Designing a nanobody against a DUF3906 protein

A binder at this site has to cover hydrophobic side chains while accommodating the charges beside them. The target, a DUF3906 domain-containing protein from Bacillaceae, presents a helix that mixes acidic, basic and aromatic residues, along with a partly hydrophobic strand.

Target sequence: MFLYRFEATIQSRVVPIVILASNDEKAFKLVDTELEKFYVKKPDVKDLLMYEKKKVSQSGGFVLDLEVLSKR

Starting nanobody: QVQLVESGGGLVQAGGSLRLSCAASGYTFDIYIMGWYRQAPGKERELVAGIFVKRGYSYYADSVKGRFTISRDNAKNTVYLQMNSLKPEDTAVYYCAASLEDDDDGFYWGQGTQVTVSS

Predicted complex (target, then binder):
């Protein structure tokens, strides 16, 4: 089981996405699914970057500082 | 059963370019993702790039951002990986990967194509 951190670029905004999945294929499908569930209209995603992938075998997490991400 | 055939690998000098292609066949319609992984000797297979076929957007590993571009020919269910500014560390076997929309069985894999970048 892995914890993934992605960043999607949507209309010049950087949108962080955190996914828990057993493998990359499921993680990518969940990114697409969660974006469609969150937005009323299908978002115009320019690209998606996978920044981190952590094996979930111990306690862990990510810090998401939205002020830092939004200044990009 | 999905069959994936890679082509375009070879030997290239550092700073050079290559274009890989992957043709998909043996499926009824619903490819969800097509993309590329690579594996260097003694290392784990790693993400390079992919495309959400119906959604039309692409994803990349951070290490290839800005150098590699994935694209798709909708009419032929073929994806291309344009690799520019190649480095010796890009040397690997490149595998095409595909996922079906209604299938949770993971990626289907091609046989791989060797890319060797000499300094």
């Amino acid at each position: 089981m892995f914890l993934y951190r992605f960043e999607a670029t949507i209309q010049s905004r950087v949108v962080p996405i955190v996914i828990l999945a057993s493998n990359d294929e499921k993680a990518f499908k969940l990114v697409d699914t969660e974006l469609e569930k969150f937005y009323v209209k299908k978002p115009d995603v320019k690209d998606l970057l996978m920044y981190e992938k952590k094996k979930v075998s111990q306690s862990g997490g990510f810090v998401l500082d939205l002020e830092v991400l939004s200044k990009r | 059963q999905v069959q994936l055939v890679e082509s375009g690998g070879g030997l290239v000098q550092a700073g050079g370019s290559l274009r890989l292609s992957c043709a998909a066949s043996g499926y009824t319609f619903d490819i969800y993702i097509m993309g590329w992984y690579r594996q260097a000797p003694g290392k784990e297979r790693e993400l390079v790039a992919g495309i959400f076929v119906k959604r039309g957007y692409s994803y990349y590993a951070d290490s290839v951002k800005g150098r590699f571009t994935i694209s798709r020919d909708n009419a032929k269910n073929t994806v291309y990986l344009q690799m520019n500014s190649l480095k010796p560390e890009d040397t690997a076997v490149y595998y095409c990967a595909a996922s079906l929309e209604d299938d949770d069985d993971g990626f289907y894999w091609g046989q791989g194509t060797q890319v060797t970048v000499s300094s």

All structures and outcomes here are computed predictions, untested by experiment. Residues are numbered sequentially along each chain, without an antibody scheme. Each trial changes the template, the best nanobody so far, and is compared with it. Changes carry forward only where stated.

1. What do F52Q in CDR2 and S99G and F107S in CDR3 do? Result: The modelled interaction gets much weaker. In the template, both phenylalanines rest against target Phe28, and binder Ser99 hydrogen-bonds to target Glu25 and Lys29. The variant lacks both rings and that hydroxyl and cannot be placed reliably, so no single loss can be blamed.

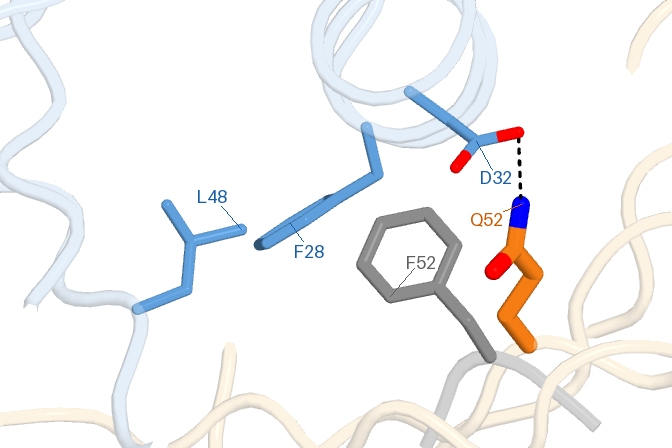
F52Q near target Phe28, Asp32 and Leu48, with the old side chain gray, the new orange and target residues blue. These views use one predicted model apiece and draw its polar contacts as dashes; some don't hold up in repeat predictions, and the text doesn't count them.

2. How do F52V, S58I and S99T fare? Result: They greatly weaken the modelled interaction. Binder Ser58 in CDR2 normally pairs its backbone with target Leu48. All three replacements branch close to the backbone, which may disturb the local fit, but the variant's position is too uncertain to tell.

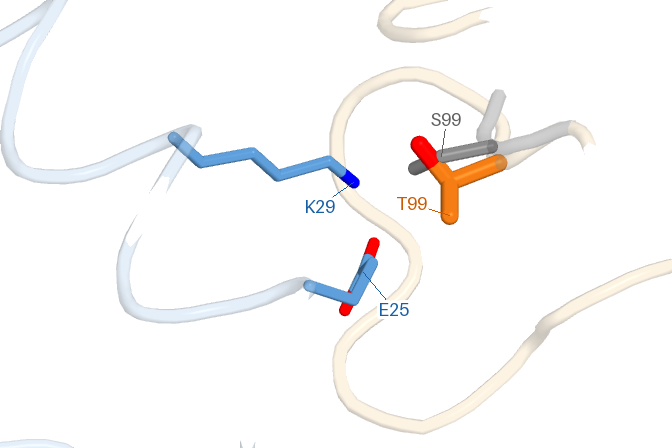
S99T overlaid on the template's pose, near target Glu25 and Lys29.

3. What about F52N alone? Result: The modelled interaction gets stronger, and F52N enters the template. The old ring lies against target Phe28 and Asp32, whereas the asparagine hydrogen-bonds to Asp32. A small amide probably suits this carboxylate better than a hydrophobic ring does.

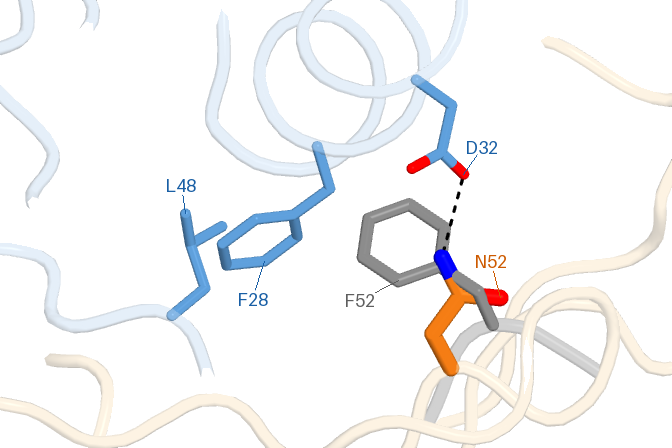
F52N beside target Phe28, Asp32 and Leu48.

4. What follows from Y32T, Y59D and G106E, one in each CDR? Result: A far weaker modelled interaction, with no dependable pose. In the template, Tyr32 hydrogen-bonds to target Asp32, Tyr59 covers target Phe28 and Leu48, and the Gly106 backbone bonds to target Glu25. Putting aspartate against that hydrophobic pair is one plausible cost.

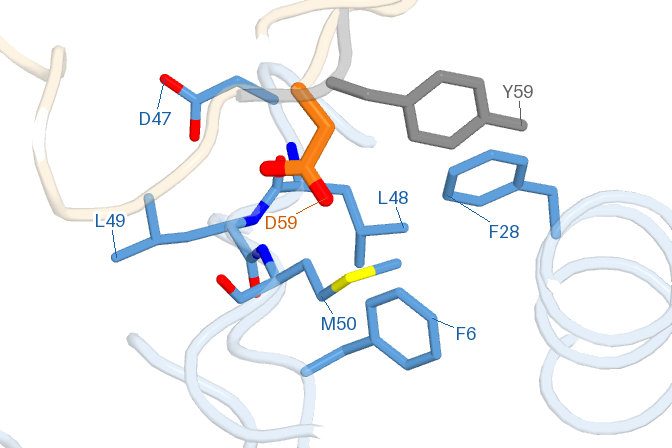
Y59D overlaid on the template's pose, near target Phe28, Leu48 and Met50.

5. What does R55S do in CDR2? Result: The modelled interaction weakens. Arginine leans on target Asp32 and forms a salt bridge with target Glu36, though it sits near the like charge of target Lys42. Serine makes only a hydrogen bond to that lysine, apparently too little to replace the packing and the charge pair.

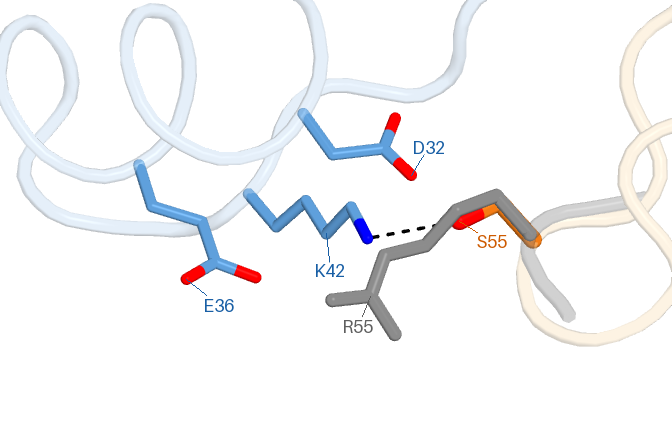
R55S beside target Asp32, Glu36 and Lys42.

6. How do I33A, R55K and D104S compare? Result: The modelled interaction is much weaker. Binder Ile33 in CDR1 contacts target Phe28, while binder Asp104 in CDR3 only grazes the target. Lysine preserves the charge at 55, so lost hydrophobic bulk at 33 is a suspect, but there is no reliable pose to confirm it.

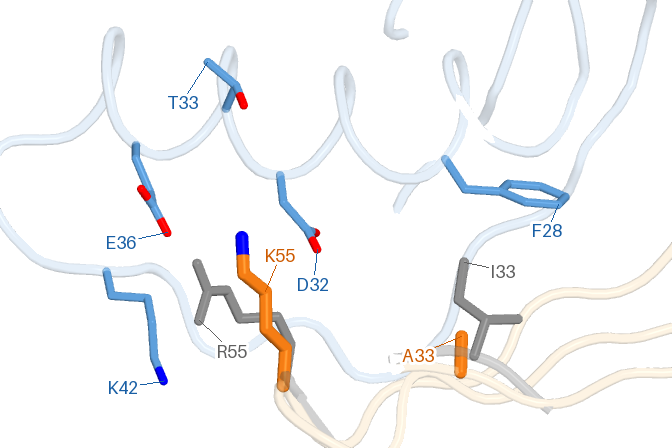
R55K and I33A overlaid on the template's pose, near target Phe28, Asp32, Glu36 and Lys42.

7. What happens with N52S, S58Q and G106A? Result: The modelled interaction weakens sharply. The original residues hydrogen-bond to target Asp32, Leu48 and Glu25, respectively. Serine may be too short at 52, and the other changes could shift bonding backbones, though the variant's placement is uncertain.

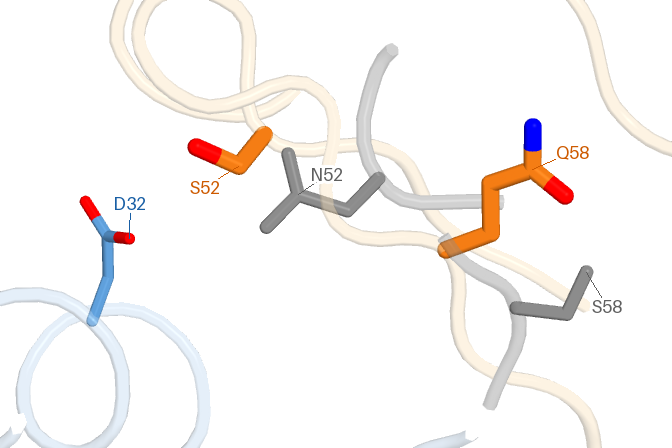
S58Q and N52S with target Asp32.

8. Does L100V in CDR3 matter? Result: It makes the modelled interaction weaker. Both leucine and valine bond through their backbone to target Lys29, so the contacts do not explain the difference.

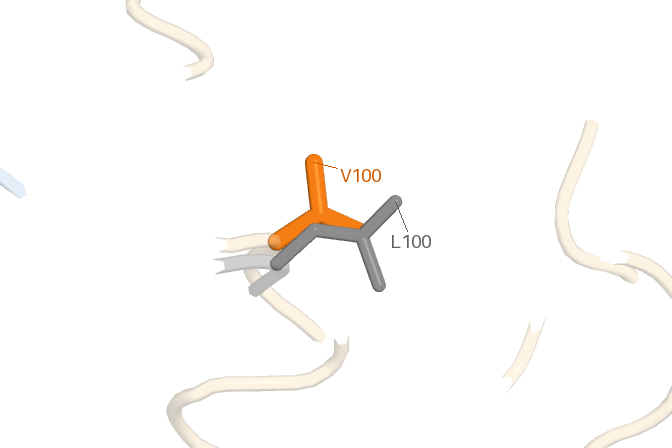
L100V, with no target residue near enough to draw.

9. What comes of R55G, D103S and F107Y? Result: The modelled interaction gets weaker. None of the new residues holds a steady contact. Gone are the salt bridge to target Glu36, the backbone bond from 103 to target Lys29, and the ring's packing against target Glu25 and Phe28. Binder Ile33 also leaves that phenylalanine, suggesting a wider shift.

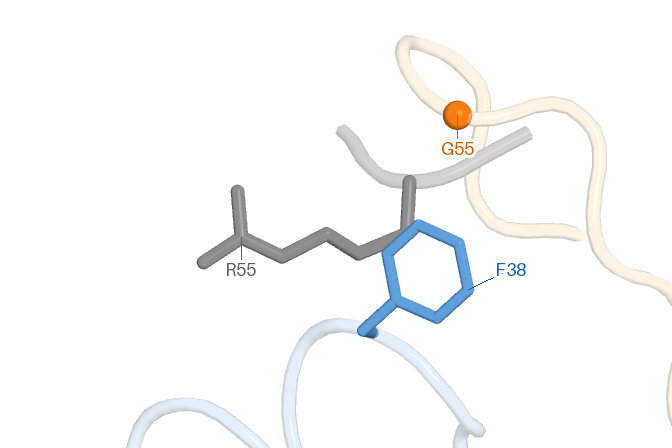
R55G near target Phe38, with the template overlaid on the variant's pose.

10. What do Y32Q, G106N and F107W bring? Result: A much weaker modelled interaction. The template's Tyr32 lies along target Lys29, while its Gly106 and Phe107 meet target Glu25. Enlarging two CDR3 neighbours may crowd the helix, and losing the tyrosine may add to the cost, but no trustworthy pose emerges.

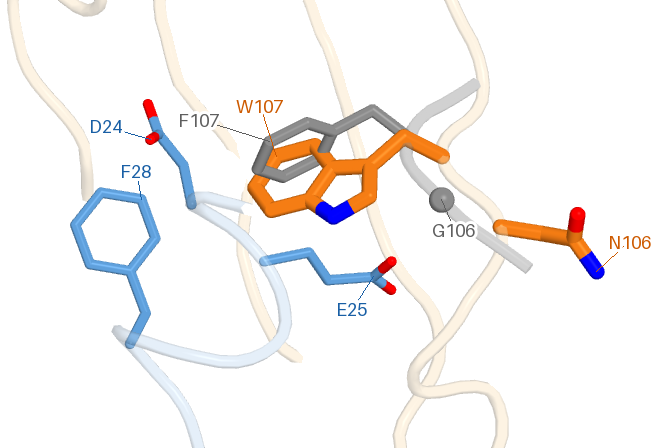
F107W and G106N overlaid on the template's pose, near target Asp24, Glu25 and Phe28.

11. What does Y57D do in CDR2? Result: The modelled interaction becomes far weaker, leaving the pose unresolved. Binder Tyr57 spans helix and strand, hydrogen-bonding to target Asp32 while resting on target Val45 and Leu48. Aspartate probably fills neither role, and its charge may repel the target's carboxylate.

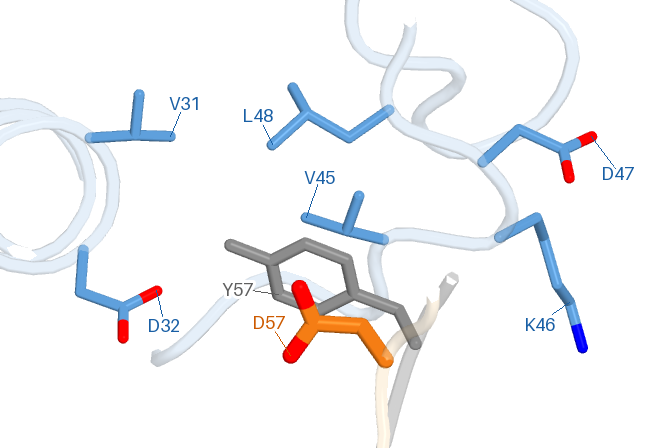
Y57D near target Asp32, Val45 and Leu48.

12. How about Y57R, Y59F and G106H? Result: Together they weaken the modelled interaction greatly, and the binder has no settled position. Arginine could in principle pair with target Asp32, but may replace the ring poorly against target Val45 and Leu48. The effects of removing the hydroxyl at 59 and enlarging 106 cannot be separated from this.

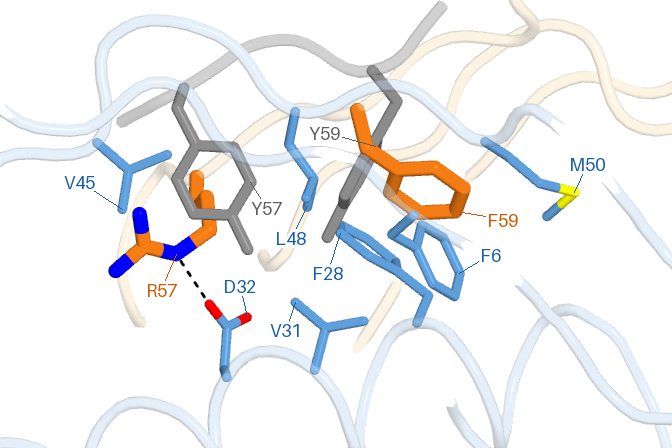
Y57R and Y59F near target Phe28, Asp32, Val45 and Leu48.

13. What is the effect of Y57A, S58D and D104E? Result: The modelled interaction ends up much weaker. Alanine lacks the tyrosine's reach from helix to strand, and the aspartate adds charge where the binder backbone pairs with target Leu48. Either could contribute, although the new contacts cannot be determined.

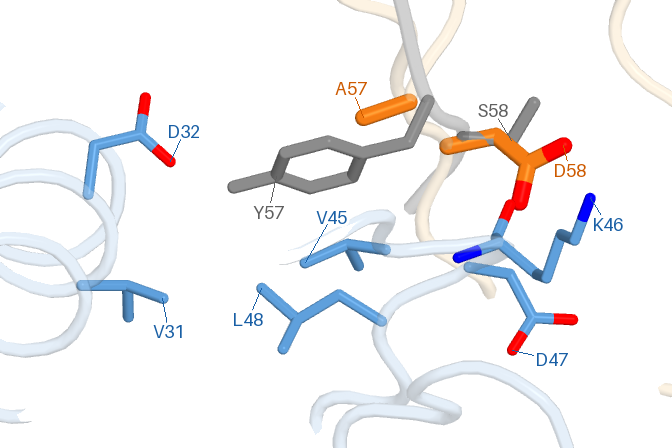
Y57A and S58D overlaid on the template's pose, near target Asp32, Val45, Asp47 and Leu48.

14. Where do R55W, Y57F and S99H lead? Result: To a far weaker modelled interaction, without a credible pose. The changes remove the charge that pairs with target Glu36 and the hydroxyls that bond to target Asp32, Glu25 and Lys29. Keeping a ring at 57 is not enough in this combination.

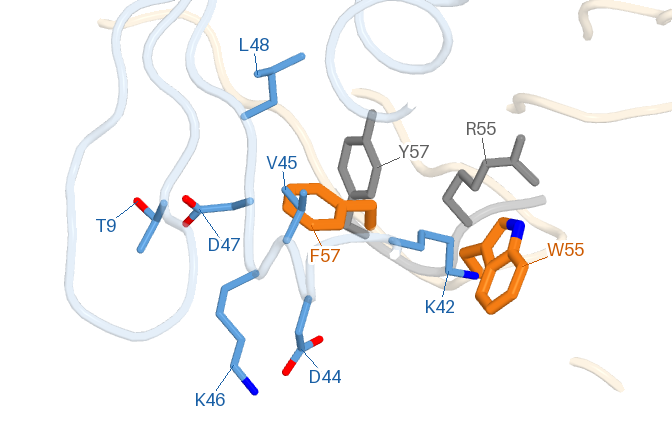
Y57F and R55W overlaid on the template's pose, near target Lys42, Val45 and Leu48.

15. What happens with F29S, R55E and Y59F? Result: The modelled interaction strengthens, and all three join the template. Binder Glu55 forms a salt bridge with target Lys42 in place of arginine's bridge to target Glu36, though it now sits near the like charges of target Asp32 and Glu36. Binder Phe59 still covers target Phe28 and Leu48, and position 29 in CDR1 has no steady contact before or after. The charge reversal is a plausible cause, but is not tested alone.

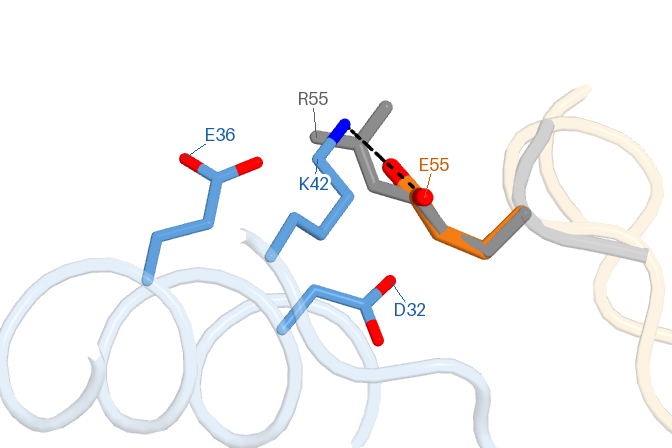
R55E beside target Asp32, Glu36 and Lys42.

16. How do Y32I, Y57W and D105E fare? Result: The modelled interaction gets much weaker. Both tyrosine hydrogen bonds to target Asp32 disappear, which probably matters because tryptophan retains the packing on target Val45 and Leu48. Binder Ile32 only brushes target Lys29, and position 105 stays peripheral. Binder Asp62 also loses its backbone bond with target Met50.

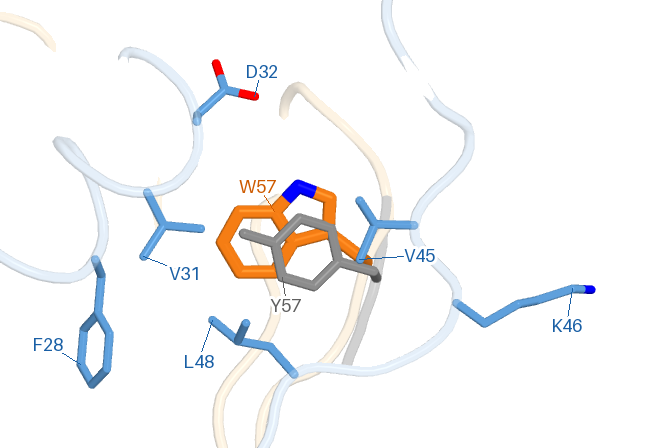
Y57W near target Asp32, Val45 and Leu48.

17. What about Y32G, E101N and D105Y? Result: This set weakens the modelled interaction. Glycine gives up the contacts with target Lys29 and Asp32, while CDR3 positions 101 and 105 have little contact in either design. Binder Tyr57 gains packing on target Asp32, but binder Ser99 and Gly106 lose their hydrogen bonds to the helix, suggesting that CDR3 loosens.

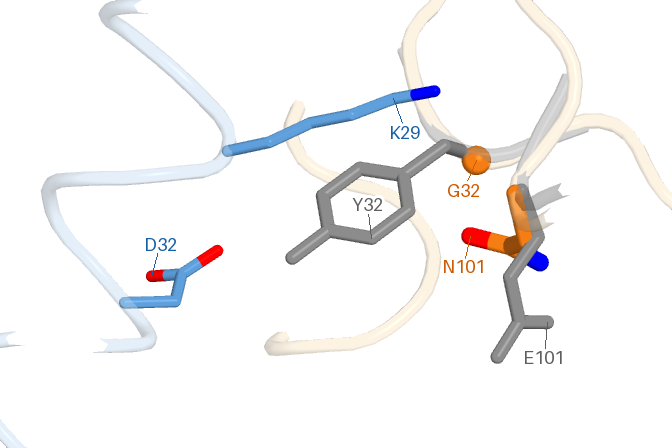
Y32G and E101N with target Lys29 and Asp32.

18. What do D30S, I33L and G56D do? Result: The modelled interaction grows stronger, and all three are kept. Binder Leu33 reaches target Glu25 as well as Phe28, though binder Phe107 leaves the latter. Binder Asp56 just grazes target Val45, position 30 still has no steady contact, and binder Glu55 is no longer close to target Glu36. Broader packing and less repulsion may both help, but no change is isolated.

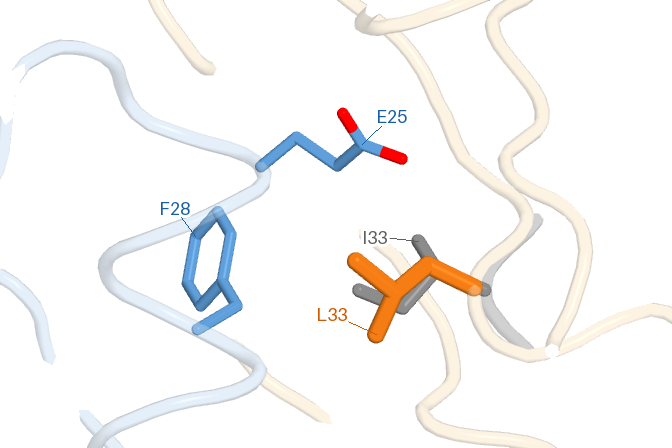
I33L beside target Glu25 and Phe28.

The best design comes from trial 18 and carries F29S, D30S, I33L, F52N, R55E, G56D and Y59F. Its modelled interaction is far stronger than the starting nanobody's, and its interface is predicted with confidence.

Final sequence: QVQLVESGGGLVQAGGSLRLSCAASGYTSSIYLMGWYRQAPGKERELVAGINVKEDYSFYADSVKGRFTISRDNAKNTVYLQMNSLKPEDTAVYYCAASLEDDDDGFYWGQGTQVTVSS

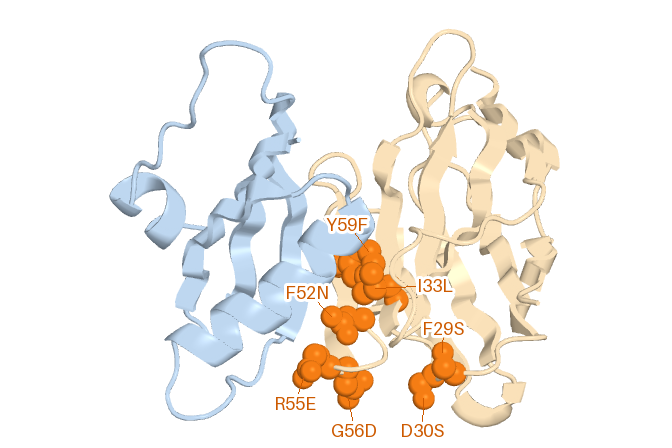
The final complex, with the target pale blue, the binder pale orange and side chains that differ from the start as orange spheres.

The predictions favor a binder that surrounds target Asp32 with hydrogen-bond donors, here Tyr32, Asn52 and Tyr57. Single changes support the last two, and Tyr57 also supplies a ring for the strand. Target Phe28 is covered by hydrophobic side chains, the binder's Leu33, Leu47 and Phe59. Binder position 55 appears to benefit from a salt bridge, made in the best design by glutamate with target Lys42.

The favored pose also pairs the backbones of binder Ser58, Tyr60 and Asp62 with the target strand, and keeps the small CDR3 residues Ser99 and Gly106 bonded to target Glu25. The predictions argue against aspartate at 57, serine at 55 and valine at 100. Every variant replacing binder Tyr32, Ser58, Ser99, Gly106 or Phe107 is also predicted to be weaker, though that evidence comes only from combined changes.